The target was a DUF2553 family protein from Bacillaceae.

Target sequence: MSMIHIMNVTDKVIAKVRDDYVELYLQKERIGTVKFLEEGKVYDMIEGYEYEDNQILKLIDCAQEPIQYVEDCDLGWC

Starting binder: SSKSSLAALLGFLLDDDDDDISINAEALIEVLAQSPVKSPKELLEGLAEFIEENGSPEDVEIFREFFEKWLKKRNN

Modelled complex:
Amino acid sequence: MSMIHIMNVTDKVIAKVRDDYVELYLQKERIGTVKFLEEGKVYDMIEGYEYEDNQILKLIDCAQEPIQYVEDCDLGWC
Amino acid sequence: SSKSSLAALLGFLLDDDDDDISINAEALIEVLAQSPVKSPKELLEGLAEFIEENGSPEDVEIFREFFEKWLKKRNN
């Protein structure tokens, strides 16, 4: 069993185009920023999110969370 | 692709305070992957081309109006 679950959330993310950068939101939460720098585009994601292979990924660490208060956490994940 | 629901791809348009363009990140990422975009303006220009190739004429008109407003706010 994996301790980290990876969820592709690309089709659920909304991008807001600002003057000099783009903000990325999942639901109503800002999860990252796309910056346009000399070396190219930079995807600056907050903790728990990654940008890879043209996909926005949510990383869920179930092994470290004190979430086992619910009996069935093991089957689906935390 | 099969469904040209670009309203879902485009998200939504302007905020009151800023000239924000809200779009589905999938469409934005596609444009970023296809060209050497160096600014949000160039991103929006590429998105217009993407919509023209993959979307409906209605989506093109909506985006053009939105982009014109975004540009006008920058020229203030």

Every structure and binding outcome here comes from prediction, with nothing measured experimentally.

## Design 1

The binder received methionine in place of Ile21 and aspartate in place of Asn24. These strand residues had hydrogen-bonded to the backbone of the target's Val17 and Asp11, respectively. The pair was predicted to be harmless, and the starting design remained the baseline. Met21 kept its bond, which needs only main-chain atoms. Asp24 lost its bond, and binder Asp18 lost a salt bridge to target Arg18, suggesting neither was essential.

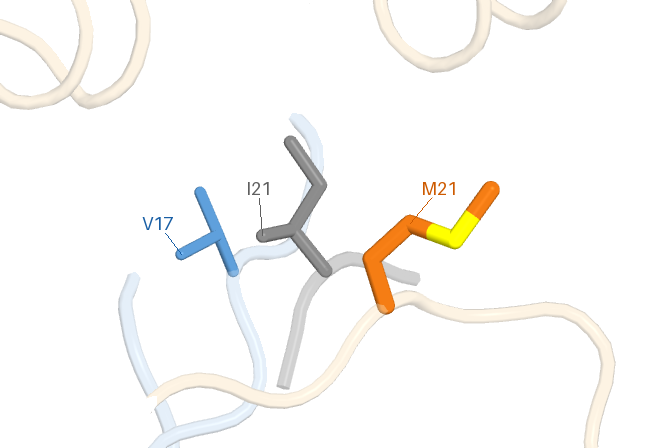
Methionine in place of Ile21 near target Val17, with the old side chain gray, the new one orange and target residues blue. Here and below, any dashes link polar atoms that lie close in one sampled model; the description keeps to bonds found in a majority of the models.

## Design 2

Tryptophan went in place of Leu43, which had grazed the target's Val17, Val22 and Phe36, and valine in place of Trp70, which had rested on its Val17 and Arg18. The prediction was very harmful, with no reliable binding pose. Crowding at 43 or lost aromatic packing at 70 could be responsible.

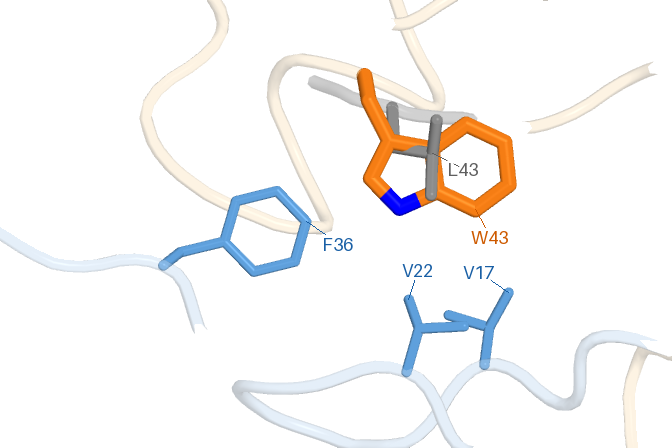
Tryptophan in place of Leu43, with target Val17, Val22 and Phe36.

## Design 3

This design had lysine in place of Ile23, whose backbone paired with target Ala15, and phenylalanine in place of Glu26, which lay against target Thr10. It was predicted to be very harmful and could not be placed with confidence. A charge within the paired strand may have been costly, though the phenylalanine could also have contributed.

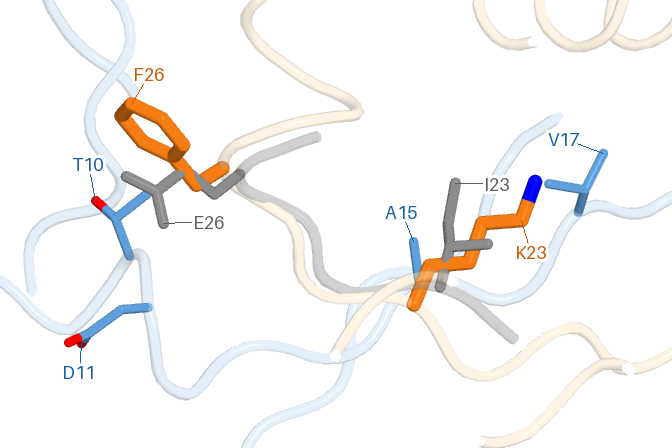
Phenylalanine in place of Glu26 and lysine in place of Ile23, with target Thr10, Asp11, Ala15 and Val17.

## Design 4

The mutations were threonine in place of Ser22, tryptophan in place of Leu32 and phenylalanine in place of Ser39. Leu32 had packed against the target's Phe36, Lys41 and Tyr43, while Ser22 skimmed its Ile14 to Lys16 and Ser39 its Phe36. Together they were predicted to be harmful, leaving the pose uncertain. The added rings may have been too bulky.

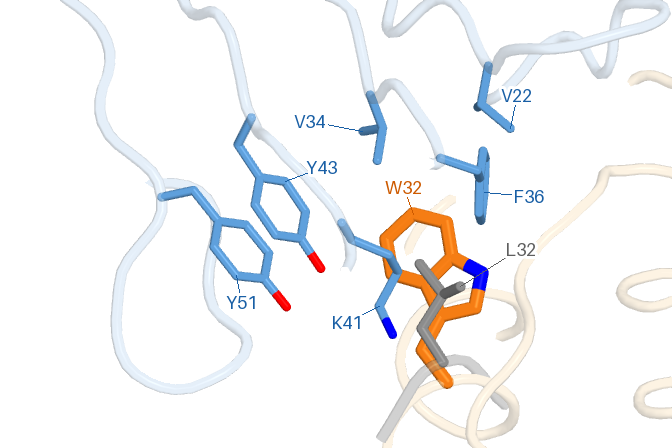
Tryptophan in place of Leu32, with target residues including Phe36, Lys41 and Tyr43.

## Design 5

Aspartate was tried in place of Ala25, with valine in place of Leu43. Ala25 had both packed and shared a backbone hydrogen bond with target Val13, and Leu43 had lightly touched target Val17, Val22 and Phe36. This was predicted to be highly harmful, and no dependable pose emerged. Burying a carboxylate against valine is a plausible cause, although neither mutation was tested alone.

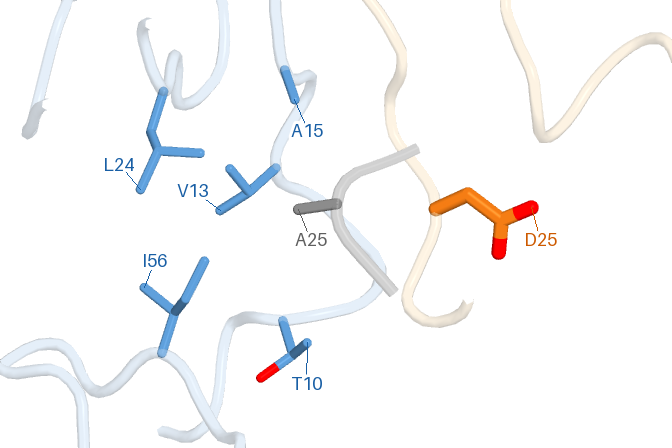
Aspartate in place of Ala25, overlaid on the earlier pose, with target residues including Val13 and Ala15.

## Design 6

The binder took valine in place of Asp20, which had formed a salt bridge with target Arg18, and lysine in place of Leu32, which had rested on target Phe36, Lys41 and Tyr43. Predicted to be helpful, this pair became the baseline. Val20 packed against the target's Lys16 and Arg18, whose long carbon stems can suit a nonpolar neighbor. Lys32 made no lasting contact, but binder Leu28 gained a backbone hydrogen bond to target Lys41. Either mutation could have driven the gain.

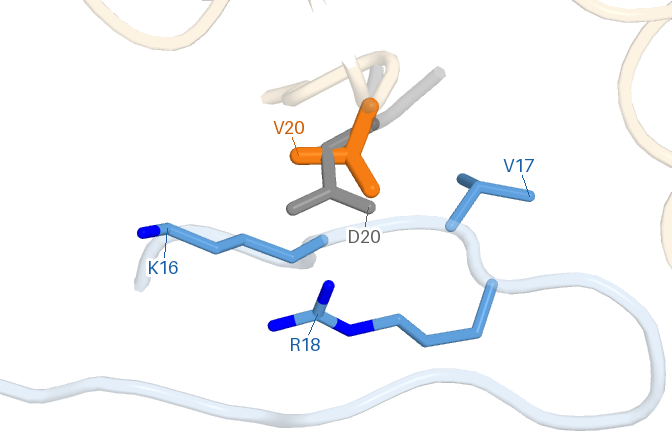
Valine in place of Asp20, with target Lys16, Val17 and Arg18.

## Design 7

Phenylalanine went in place of Ile21, the backbone partner of target Val17, and tyrosine in place of Pro40, which sat against target Asp19, Asp20 and Phe36. The combination was predicted to be harmful. Phe21 added packing on Val17, and Tyr40 spread across the target's Arg18 to Val22, bonding to the backbone. However, binder Leu44 lost Val17, so the larger residues may have displaced existing packing.

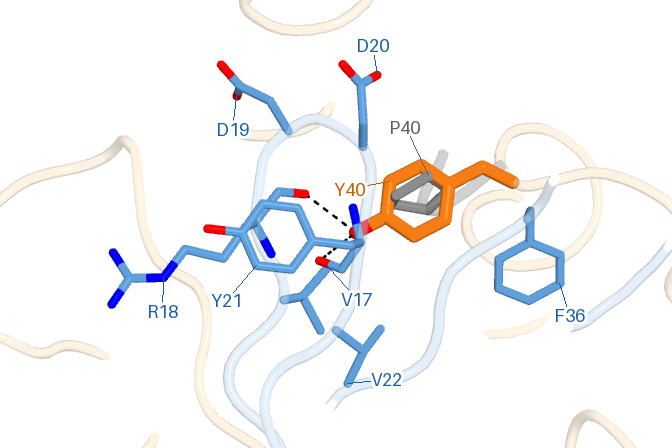
Tyrosine in place of Pro40, with target Val17 through Val22 and Phe36.

## Design 8

This design carried alanine in place of Val20, which had touched target Lys16 and Arg18, and arginine in place of Ile23, which paired with target Ala15. The predicted effect was very harmful, with no trustworthy pose. As in design 3, a positive charge at 23 was suspect, though alanine also offered less packing surface.

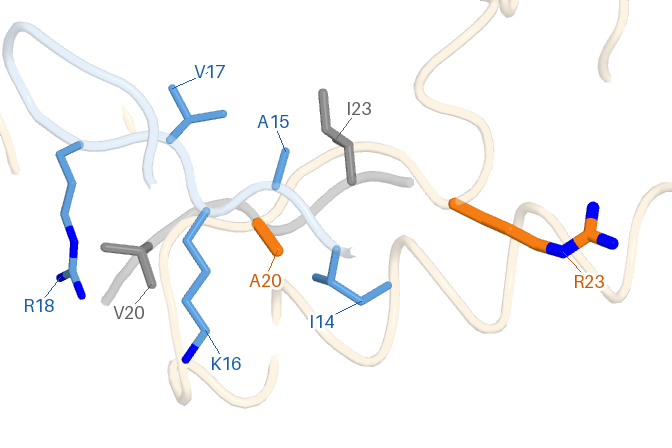
Arginine in place of Ile23 and alanine in place of Val20, overlaid on the earlier pose, with target Ile14 through Arg18.

## Design 9

Threonine in place of Val37 accompanied leucine in place of Pro40. Both old residues had touched target Phe36, and Pro40 also its Asp19 and Asp20. The mutations were predicted to be harmful. Thr37's backbone bonded to target Lys41 and Leu40 reached target Val17, but binder Arg74 lost target Asp19. Proline's compact, rigid ring may have seated the third helix better.

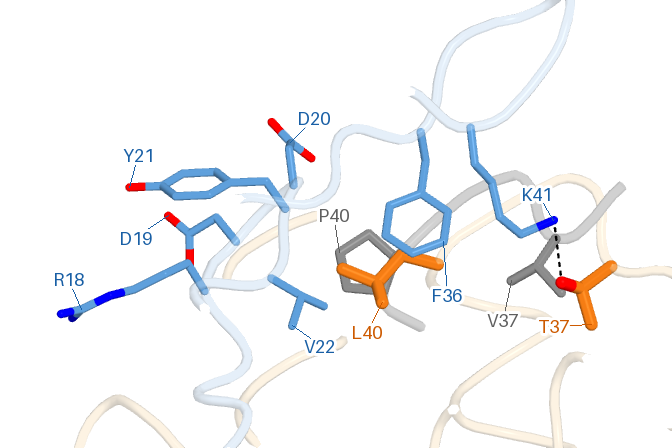
Leucine in place of Pro40 and threonine in place of Val37, with target residues including Asp19, Asp20, Phe36 and Lys41.

## Design 10

The binder received phenylalanine in place of Glu30, which had no stable target contact, and asparagine in place of Arg74, which had a salt bridge and hydrogen bond with target Asp19. These were predicted to be helpful and were carried forward. Asn74 merely packed on Asp19, and Phe30 made no steady contact. Binder Ile23, Ile29 and Trp70 gained packing on target Val17, Ile56 and Arg18, respectively, so the benefit may have been indirect.

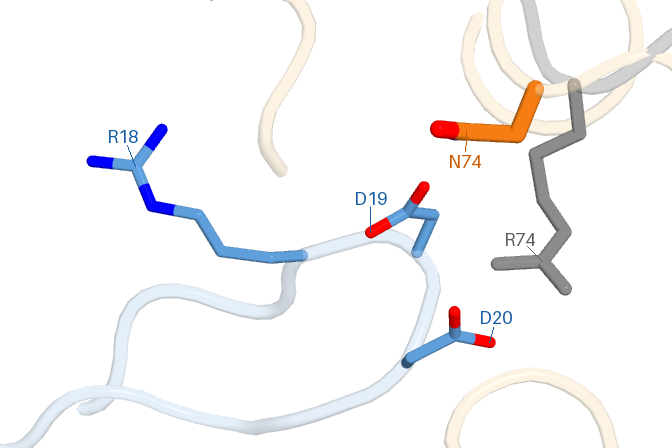
Asparagine in place of Arg74, with target Arg18, Asp19 and Asp20.

## Design 11

The mutations were proline in place of Asn24, methionine in place of Lys32 and glutamine in place of Ala33. Asn24 had brushed target Val13 and Ile14, while the others had no persistent contact. The set was predicted to be helpful and became the baseline. Met32 packed against target Lys41 and Tyr43, Gln33 met target Asn54, and Pro24 made only light contact. Flexible, nonpolar methionine may suit that aromatic surface and proline may stiffen the strand's end, but their contributions were not separated.

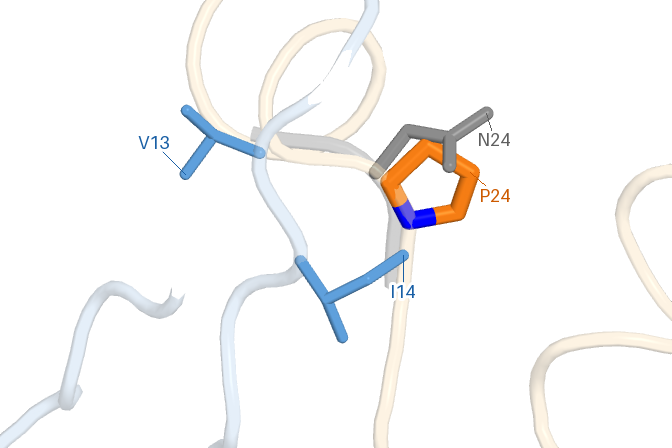
Proline in place of Asn24, with target Val13 and Ile14.

## Design 12

Leucine went in place of Ser22, which had skimmed target Ile14 to Lys16, and arginine in place of Pro40, which lay against target Asp19 to Tyr21 and Phe36. The prediction was severely harmful. Leu22 packed on the target's Ile14 and Lys16, and Arg40 formed a salt bridge with its Asp19, but binder Leu44 and Trp70 lost interactions with target Val17. Again, a larger residue at 40 may have disturbed its neighbors.

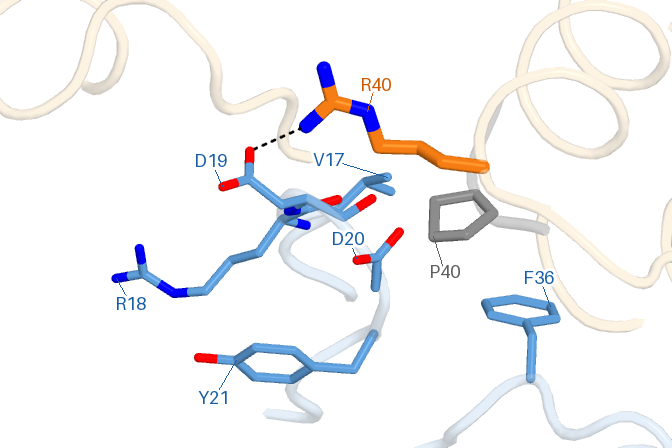
Arginine in place of Pro40, with target Val17 through Tyr21 and Phe36.

## Design 13

This design had threonine in place of Ser22, lightly touching target Ile14 to Lys16, and arginine in place of Glu26, packed against target Thr10 and Asp11. It was predicted to be harmless, and the baseline stayed. Thr22 packed on Ile14 and Arg26 formed a salt bridge with Asp11, perhaps too exposed to water to add much.

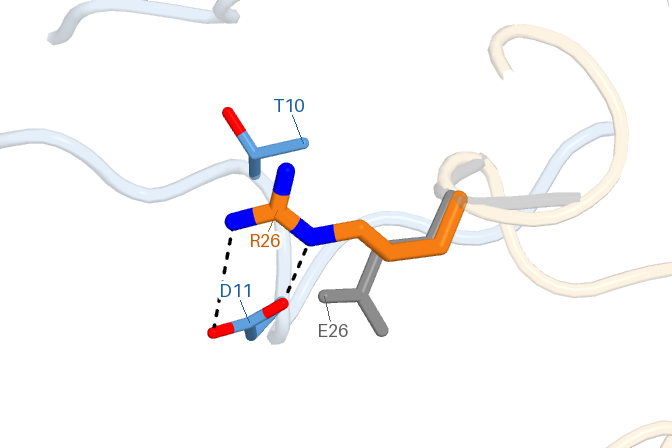
Arginine in place of Glu26, with target Thr10 and Asp11.

## Design 14

The binder took isoleucine in place of Glu26, tyrosine in place of Ile29 and leucine in place of Lys38. The old residues had touched the target's Thr10 and Asp11, its Tyr51 and Asn54, and, faintly, its Phe36, respectively. The three were predicted to be very harmful. Ile26 and Leu38 kept similar contacts, and Tyr29 additionally reached target Thr10 and Ile56. Binder Leu28 and Gln33 lost target Ala15 and Asn54, suggesting that the ring shifted the second helix.

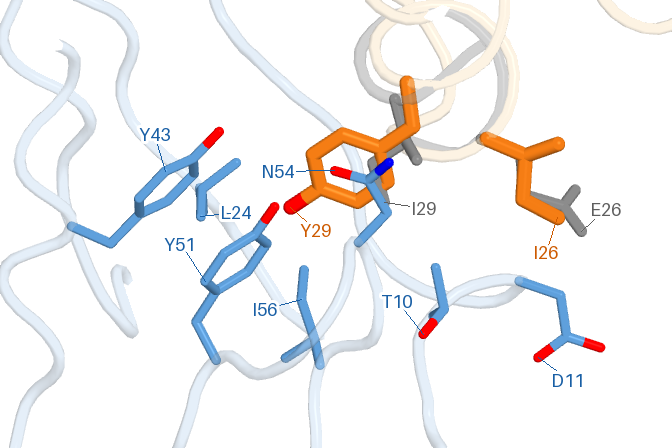
Tyrosine in place of Ile29 and isoleucine in place of Glu26, with target residues including Thr10, Asp11, Tyr51, Asn54 and Ile56.

## Design 15

Arginine in place of Glu26, beside target Thr10 and Asp11, was paired with glutamine in place of Asn76, which had no steady contact. The predicted effect was harmless, leaving the baseline unchanged. The salt bridge to Asp11 returned without evident benefit, and Gln76 stayed unengaged.

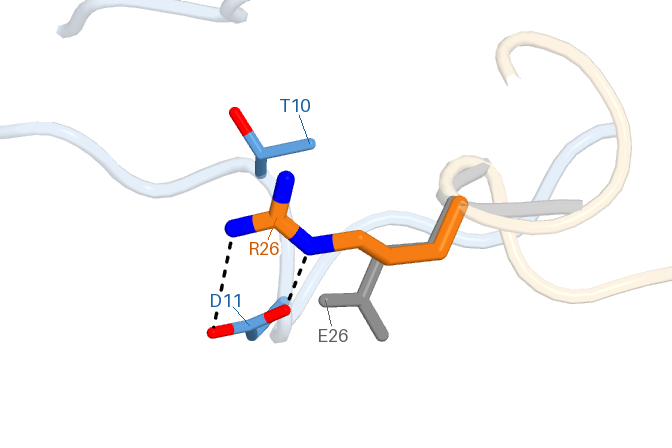
Arginine in place of Glu26, beside target Thr10 and Asp11.

## Design 16

Arginine again went in place of Glu26, next to target Thr10 and Asp11, now with proline in place of Val37, whose backbone bonded to target Lys41. This was predicted to be harmful. Arg26 bridged to Asp11, and Pro37 kept the bond and added packing on Lys41. Since Arg26 had been tolerated twice, proline was the likelier cause, possibly by constraining the loop.

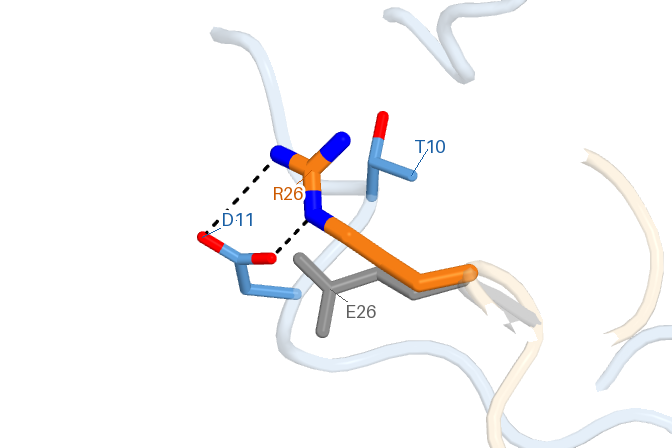
Arginine in place of Glu26, shown with target Thr10 and Asp11.

## Design 17

Alanine went in place of Lys3 and glutamine in place of Asn76, both terminal-region residues without lasting target contact. They were predicted to be harmless and were not kept. Neither new residue engaged the target, which probably explains the indifference.

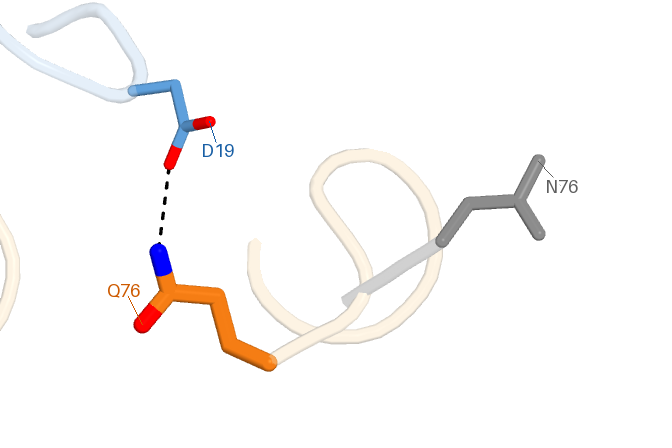
Glutamine in place of Asn76 near target Asp19, with the old binder overlaid on the new pose.

## Design 18

The binder received glutamate in place of Asp18 and glycine in place of Pro36, loop residues with no stable target contact. The pair was predicted to be harmful. Glu18 gained salt bridges with target Lys16 and Arg18, and Gly36 stayed unengaged. These contacts do not explain the loss, though glycine may have loosened the loop.

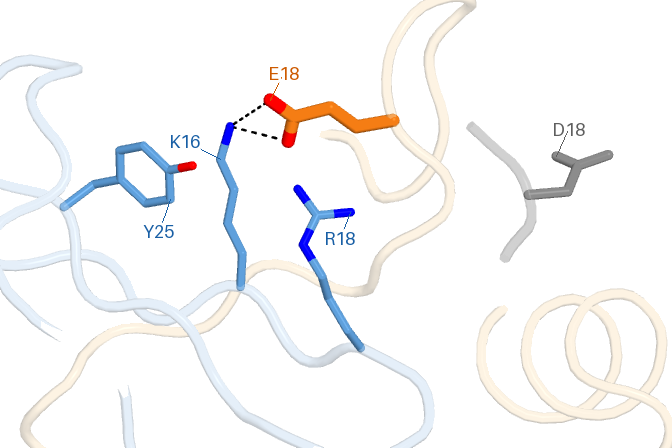
Glutamate in place of Asp18, with target Lys16, Arg18 and Tyr25 and the old binder overlaid on the new pose.

## The resulting binder

Design 11 was best overall, with a confidently modelled interface and far better predicted binding than the start. It carried Val20, Pro24, Phe30, Met32, Gln33 and Asn74.

Final binder: SSKSSLAALLGFLLDDDDDVISIPAEALIFVMQQSPVKSPKELLEGLAEFIEENGSPEDVEIFREFFEKWLKKNNN

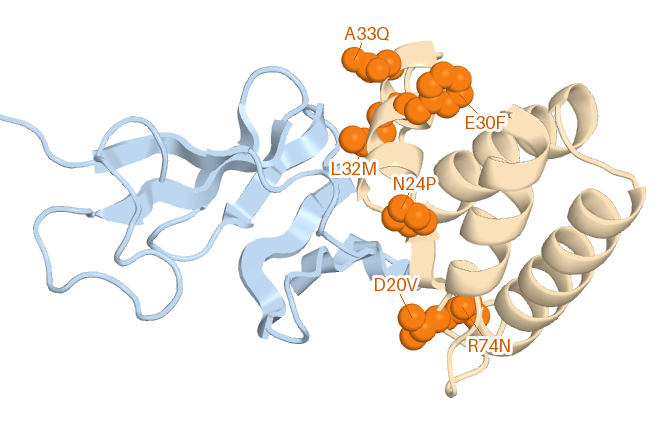
The final complex, with the target pale blue, the binder pale orange and side chains differing from the start as orange spheres.

## What this target wants

The predictions favor backbone pairing of binder Ile21, Ile23 and Ala25 with target Val17, Ala15 and Val13. Nonpolar side chains support it: Val20 against the target's Lys16 and Arg18, a small Ala25 against its Val13, and Ile23, Leu43 and Leu44 around its Val17, with Trp70 over its Arg18 and Asp19.

Elsewhere they favor medium-sized hydrophobic residues, with binder Ile29 on target Tyr51 and Asn54 and Met32 on target Lys41 and Tyr43. Polar Gln33 fits beside target Asn54, and compact Pro40 beside target Asp19 to Tyr21 and Phe36.

Designs fared worse with charges at binder positions 23 or 25, large rings at 29 or 32, or replacements at 36, 37, 40, 43 or 70, although these mutations always came with others. Added salt bridges never brought a predicted gain, and two helpful designs gave one up, so the predictions favor a snug fit over extra charge pairs.